Side-chain choices in a minibinder against a GatB/YqeY domain

How can a binder cover nonpolar side chains that lie among acidic and basic ones? Burying the former is usually favorable, while shielding a charge from water is costly unless it finds a partner. This is the problem posed by a largely helical site on the target, a GatB/YqeY domain-containing protein from Alphaproteobacteria.

Target sequence: MIRARLSQELKDAMKAKDQARLSTLRLINAAIKDRDIAARSEDNIEGVSDEEIRAIMAKMIKQRRDSAQAYDEAGRIELAEAERAEIEVIQSFLPKPLSEADVQKAIEAAIAETGASSIRDMGKIMGVLKAKYAGQMDFGKAGAQVKAALG

Starting design, a 90-residue helical minibinder: GYEEAVRALERFQVSVLRRRAGEEAVERFLRFAEEHRQDPETLPRDLVLFFRYLLAEYGLSAMTRGELAETLARAEELAARAREAYRREQ

Modelled complex:
């Protein structure tokens, strides 16, 4: 589903002659292909899943935030702004960050889905949240909220 | 010219990747560069973007924020030279 959307957005960016957007979309596509090659050497012919693609994109966003901060601190404002524009393109493939209320609902749903009843189930709950919500919540903060809910 | 500018960019990027990320990152970078060589107008920008992706993939714990900013700014400068050279040769 992400691959199909990415393919369509690449075509649209070419037609619009939006070179900066096209370059960012090409990077996303190249990163997916690069990981698909690694997956094939581990006998995964299907390639990376949408879940793994979202994790790739979250990592790209984090790196660009770090670079933008570094550029700001060095006084290279136009380079920092270019990083932030790239983040906007990548983030458009990811759902918006959850509100506090939606984080609480997601935690309650994850507890119900895993059948969790105690802190010994913490790892399983966090695994579900990380799989579903990469880039949409602060997992350090969410971990504290899960502990509170369990106990 | 264009070819010379692109080689300068690639040499710089490979040198950084070898020091900070290792030979696997260099191999992935060179494979990417070869796959994208048919698009000379976009290649310099794409090389910078994939370079940043590889640095993030392999972790940059040894680089200060200043080193990161200088490294990325230098790559952008070299890429800009290559893009400018491409336009002149059109």
């Amino acid at each position: 589903m992400i691959r199909a959307r990415l393919s369509q957005e690449l075509k649209d960016a070419m037609k619009a002659k939006d070179q900066a957007r096209l370059s960012t979309l090409r990077l996303i596509n190249a990163a997916i292909k690069d990981r698909d090659i690694a997956a094939r050497s581990e006998d995964n012919i299907e390639g990376v899943s949408d879940e793994e693609i979202r994790a790739i994109m979250a990592k790209m966003i984090k790196q660009r935030r770090d670079s933008a901060q570094a550029y700001d601190e060095a006084g290279r404002i136009e380079l920092a702004e270019a990083e932030r524009a790239e983040i906007e393109v990548i983030q458009s493939f990811l759902p918006k960050p959850l509100s506090e209320a939606d984080v609480q609902k997601a935690i309650e749903a994850a507890i119900a889905e895993t059948g969790a009843s105690s802190i010994r189930d913490m790892g399983k709950i966090m695994g579900v949240l990380k799989a579903k919500y990469a880039g949409q919540m602060d997992f350090g903060k969410a971990g504290a909220q899960v502990k509170a809910a369990l106990g | 010219g264009y070819e010379e500018a692109v080689r300068a960019l690639e040499r710089f990027q490979v040198s950084v990747l070898r020091r900070r990320a290792g030979e696997e990152a260099v191999e992935r970078f060179l494979r990417f560069a070869e796959e994208h060589r048919q698009d000379p107008e976009t290649l310099p920008r794409d090389l910078v973007l994939f370079f940043r992706y590889l640095l993030a993939e392999y972790g940059l714990s040894a680089m200060t924020r200043g080193e990161l900013a200088e490294t990325l700014a230098r790559a952008e400068e070299l890429a800009a030279r290559a893009r400018e050279a491409y336009r002149r040769e059109q």

Every structure here is a prediction, and every binding outcome is inferred from those predictions rather than measured. Each mutant is made from, and compared with, the best design so far, called the parent. Residues belong to the binder unless marked as the target's.

1. F50, in helix 3, lies against target L27, A30 and D34. What happens when F50L trades its ring for a smaller, branched side chain? Result: The mutant ranks about level with the parent, which stays. L50 only grazes target L27, suggesting that the phenylalanine's packing adds little.

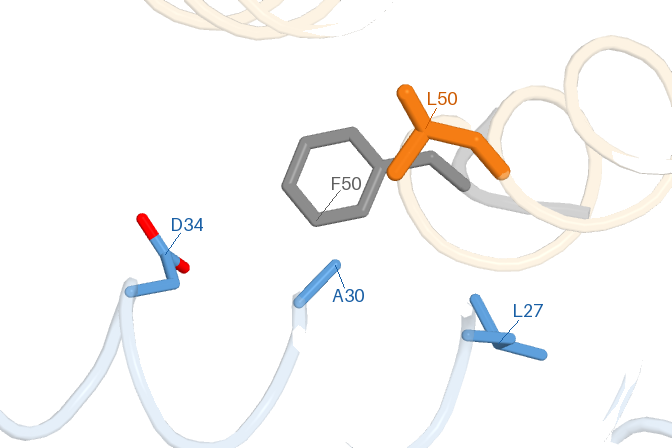
F50L beside target L27, A30 and D34, with the old side chain gray, the new one orange and target residues blue. In every panel, a dashed line is a polar contact in that particular model; some don't hold up in repeat predictions, and the text doesn't count them.

2. A69, in helix 4, touches target A70. How does the bulkier A69V fare? Result: It is predicted to bind more tightly and becomes the parent. V69 reaches target Y71 as well as A70, so its extra methyl groups probably bury more nonpolar surface.

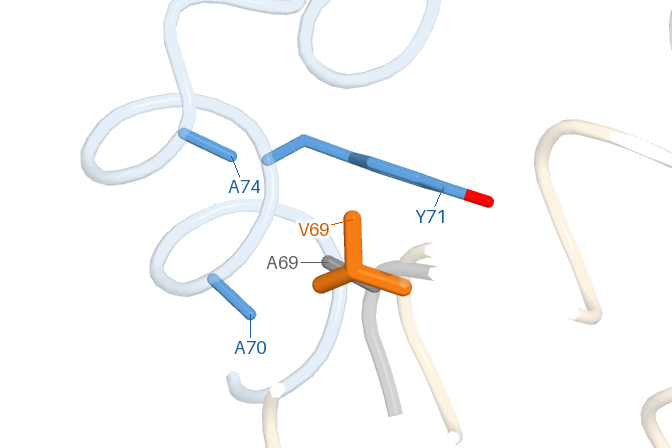
A69V with target A70, Y71 and A74.

3. R65, also in helix 4, rests on target A70 and forms a salt bridge with target E73. What does R65H do? Result: This mutant is expected to be a weaker binder and is set aside. The shorter, mostly neutral histidine keeps the alanine contact and loses the bridge, though one substitution cannot show that this loss is the cause.

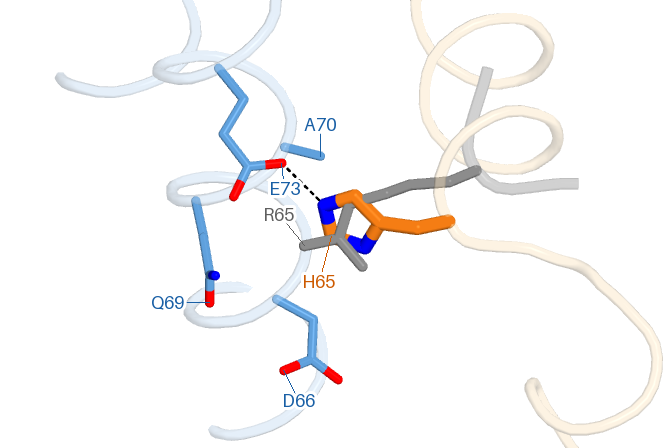
R65H with target D66, Q69, A70 and E73.

4. R52, in helix 3, pairs with target E83 and E86 but sits near the like charge of target R64. What follows from R52Y? Result: The mutant ranks far lower and is dropped. It cannot be placed reliably on the target, so its contacts are unknown. A bulky, neutral ring may be a poor partner for this cluster of charges.

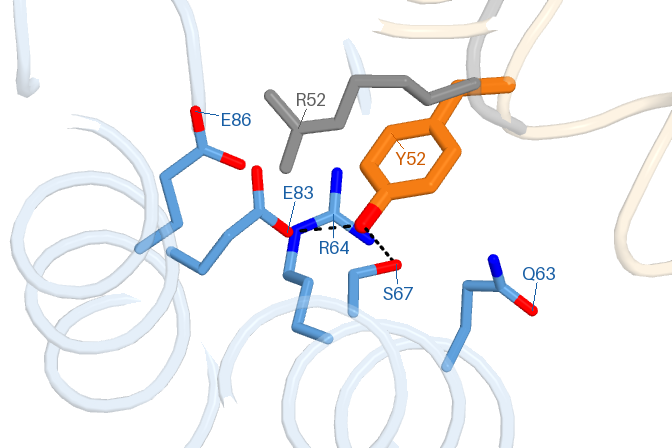
R52Y with target R64, S67, E83 and E86.

5. R65L puts a nonpolar side chain where arginine meets target A70 and E73. How does it compare? Result: Predicted binding is about the same, and the parent stays. L65 touches target A70 with no salt bridge. The bridge therefore looks dispensable, and the contacts leave histidine's lower rank unexplained.

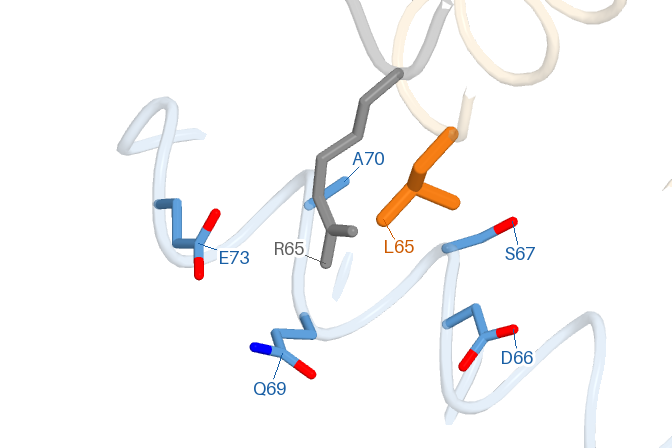
R65L with target D66, Q69, A70 and E73.

6. R31, in helix 2, forms a salt bridge with target D34 and leans on target I37. What is the effect of R31I? Result: The mutant is predicted to bind more weakly and is not kept. I31 has no lasting contact with the target, and the bridge from R65 to target E73 also disappears. Isoleucine probably lacks the reach and charge that this position uses.

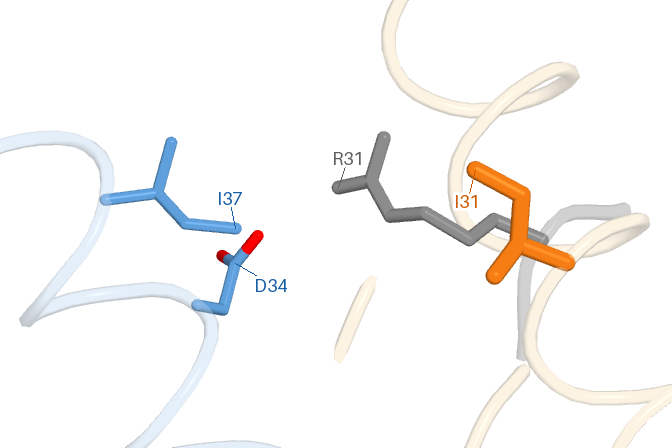
R31I with target D34 and I37.

7. Proline restricts the backbone and often disturbs a helix. What happens when R65P replaces the arginine that contacts target A70 and E73? Result: The ranking hardly moves, and the parent is retained. P65 only brushes target A70, a further sign that the interface depends little on this arginine.

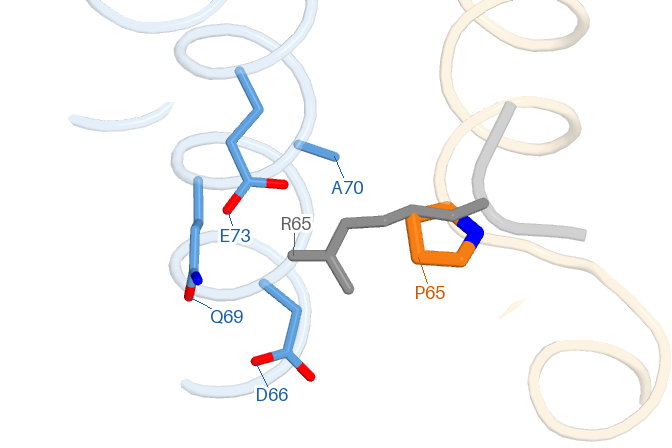
R65P with target D66, Q69, A70 and E73.

8. Y53, in helix 3, sits against target L27, A31 and M60. How does the positively charged Y53R fare? Result: It is expected to be a far weaker binder, so tyrosine stays. No dependable bound arrangement emerges. These three nonpolar neighbors probably suit an aromatic ring much better than a flexible, charged chain.

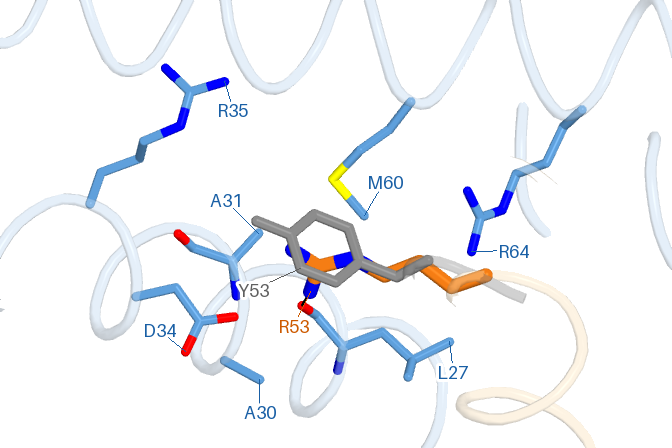
Y53R with target L27, A31, R35 and M60.

9. L49, one helical turn away, touches target S23 and L27. What does the larger, aromatic side chain of L49F do? Result: The mutant ranks lower and is discarded. Its position on the target is uncertain, so a poor fit for the rigid ring is only a possible explanation.

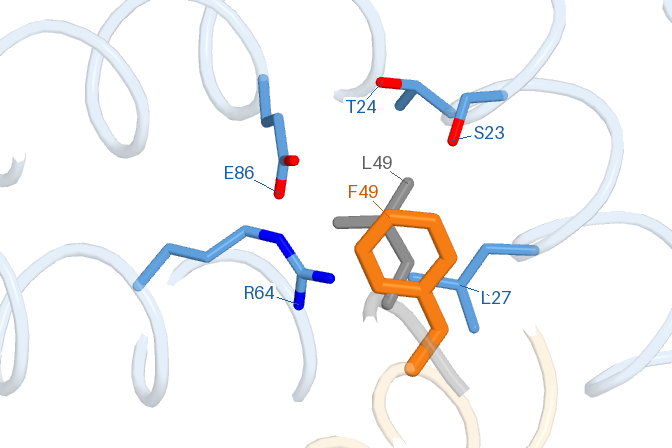
L49F with target S23, T24, L27, R64 and E86.

10. R74, in helix 4, makes no persistent contact with the target. Does removing its charge through R74Q matter? Result: The mutant is predicted to bind about as tightly as the parent, which stays. Q74 does not engage the target either, consistent with a position outside the interface.

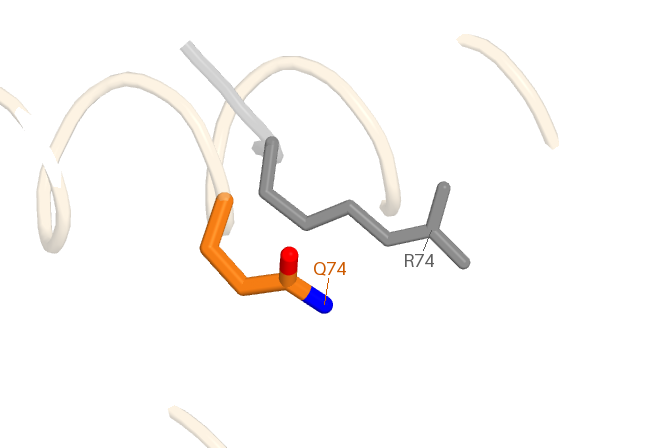
R74Q, with no target residue near enough to be drawn.

11. Y53V offers target L27, A31 and M60 a small nonpolar side chain in place of the ring they touch. How does it rank? Result: Far lower, and it is dropped without yielding a reliable model of the complex. Since arginine also fares badly, the patch seems to need the size and shape of a broad ring, which nonpolar character alone cannot replace.

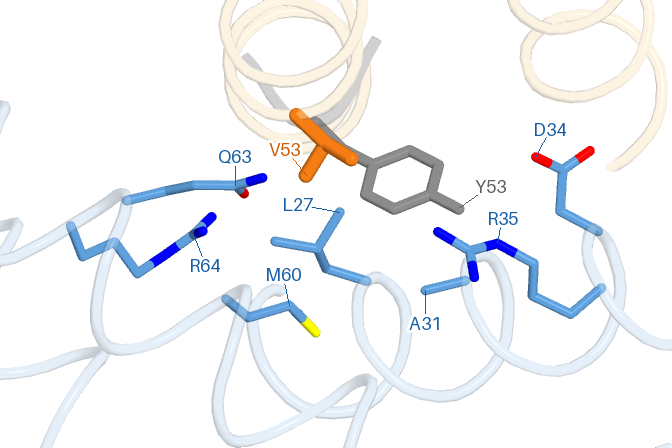
Y53V with target L27, A31, R35 and M60.

12. R45, in helix 3, lies against target S23. What changes with R45L? Result: Expected binding strength is essentially unchanged, and the parent remains. Leucine makes the same contact, which evidently needs no positive charge.

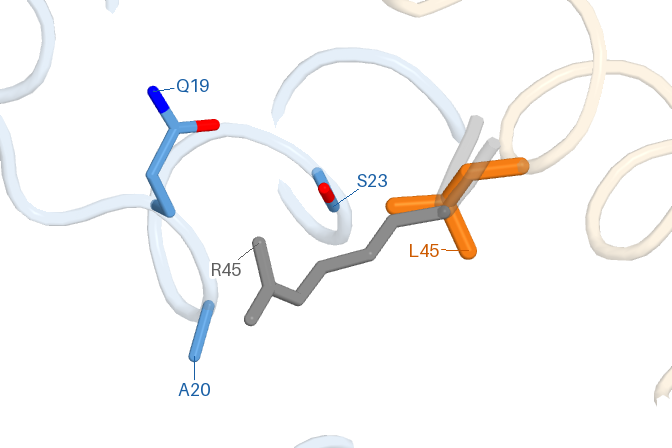
R45L with target Q19, A20 and S23.

13. In the current parent, F50 rests on target A30. What comes of F50Y, which adds a hydroxyl group to the ring? Result: The mutant is predicted to bind far more tightly and becomes the parent, now carrying A69V/F50Y. Y50 keeps the alanine contact and hydrogen-bonds to target D34, while R45 gains a contact with target A20. Leucine and phenylalanine rank alike here and neither side chain can form a hydrogen bond, so the hydroxyl is the likely source of the gain.

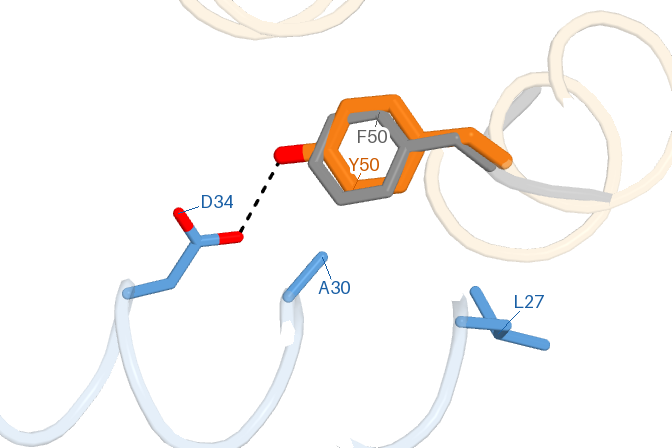
F50Y with target L27, A30 and D34.

14. R45 now touches both target A20 and S23. How does R45L behave in this setting? Result: Again it ranks about the same and is not carried forward. L45 preserves both contacts, and a new hydrogen bond from R83 to target Q19 brings no evident net benefit. Either side chain seems able to cover these small residues.

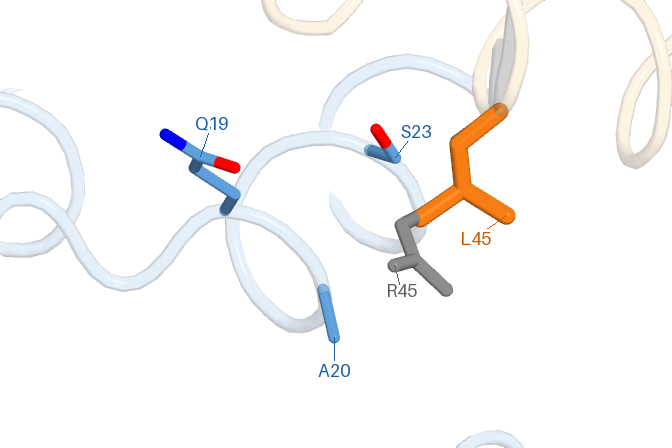
R45L in the Y50 parent, with target Q19, A20 and S23.

15. D46, in helix 3, hydrogen-bonds to target S23 and forms a salt bridge with target R26. What does D46H do? Result: A much weaker binder is expected, and aspartate stays. H46 keeps the hydrogen bond and touches both residues, but the salt bridge is gone. Farther along the helix, Y53 loses target M60 and E57 loses its bridge to target R35. The missing charge, the added bulk or both may unsettle how helix 3 sits.

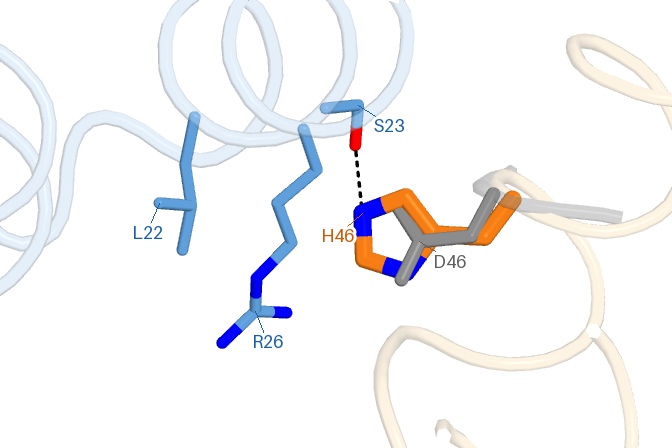
D46H with target L22, S23 and R26.

16. R52 still pairs with target E83 and E86, close to target R64. What happens when R52E reverses its charge? Result: The mutant ranks higher and takes over as the parent. E52 lies against target R64, forms a salt bridge with it and hydrogen-bonds to target S67, although it is near the like charge of target E83. Elsewhere, L49 gains a backbone hydrogen bond to target R64, and E77 pairs with target R76. Turning the nearby arginine into a partner probably outweighs the lost bridges. Tyrosine can form a salt bridge with neither charge, which may explain its much lower rank.

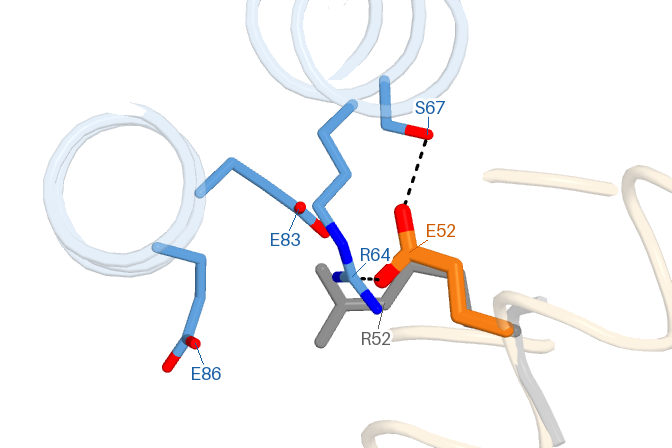
R52E with target R64, S67, E83 and E86.

17. L49 now touches target S23, L27 and E86, alongside its backbone hydrogen bond to target R64. How does L49F fare in this parent? Result: It is predicted to bind more weakly, so leucine stays. F49 keeps all these contacts and adds target T24, while E52 ends up near the like charge of target E86. That repulsion may contribute, but phenylalanine also ranks lower in a parent with R52, so an awkward fit is the likelier common cause.

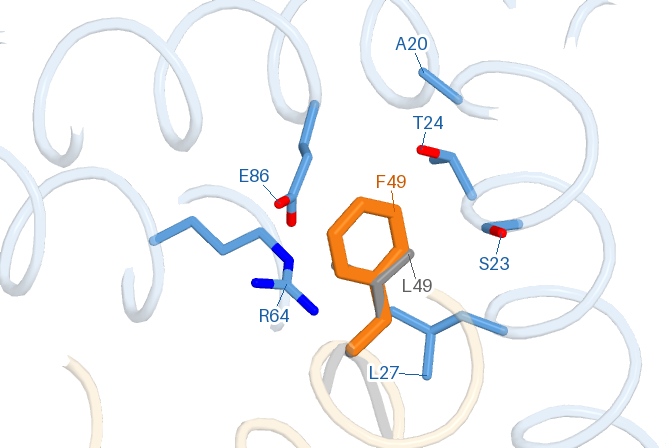
L49F in the E52 parent, with target S23, T24, L27, R64 and E86.

The best design overall is mutant 16, which carries F50Y/R52E/A69V. It is expected to be a far stronger binder than the starting design, and its interface is predicted with confidence.

Final sequence: GYEEAVRALERFQVSVLRRRAGEEAVERFLRFAEEHRQDPETLPRDLVLYFEYLLAEYGLSAMTRGELVETLARAEELAARAREAYRREQ

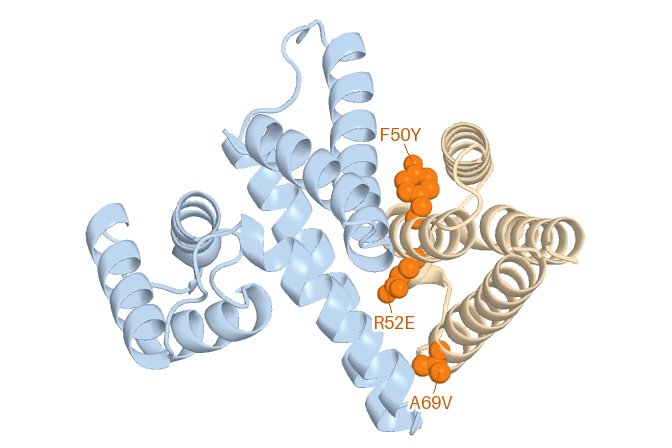
The whole final complex, with the target pale blue, the binder pale orange and the side chains changed by F50Y/R52E/A69V as orange spheres.

Against this target, the predictions favor an interface built around helix 3, with closely fitted side chains at its center. Y53 spreads a ring over target L27, A31 and M60, and L49 supplies a medium-sized nonpolar neighbor. Around them, the favored side chains match the target's charges: aspartate at 46 for target R26, a tyrosine hydroxyl at 50 for target D34, and glutamate at 52 for target R64. The other helices add a long, positive side chain at 31, also facing target D34, and a compact valine at 69 against target A70, Y71 and A74.

Positions 45 and 74 tolerate the replacements tried, and 65 accepts leucine or proline, though not histidine. The changes to avoid, as far as the predictions go, are arginine or valine in place of the ring at 53, a neutral ring in place of the charge at 46 or 52, phenylalanine at 49, and a short nonpolar side chain at 31.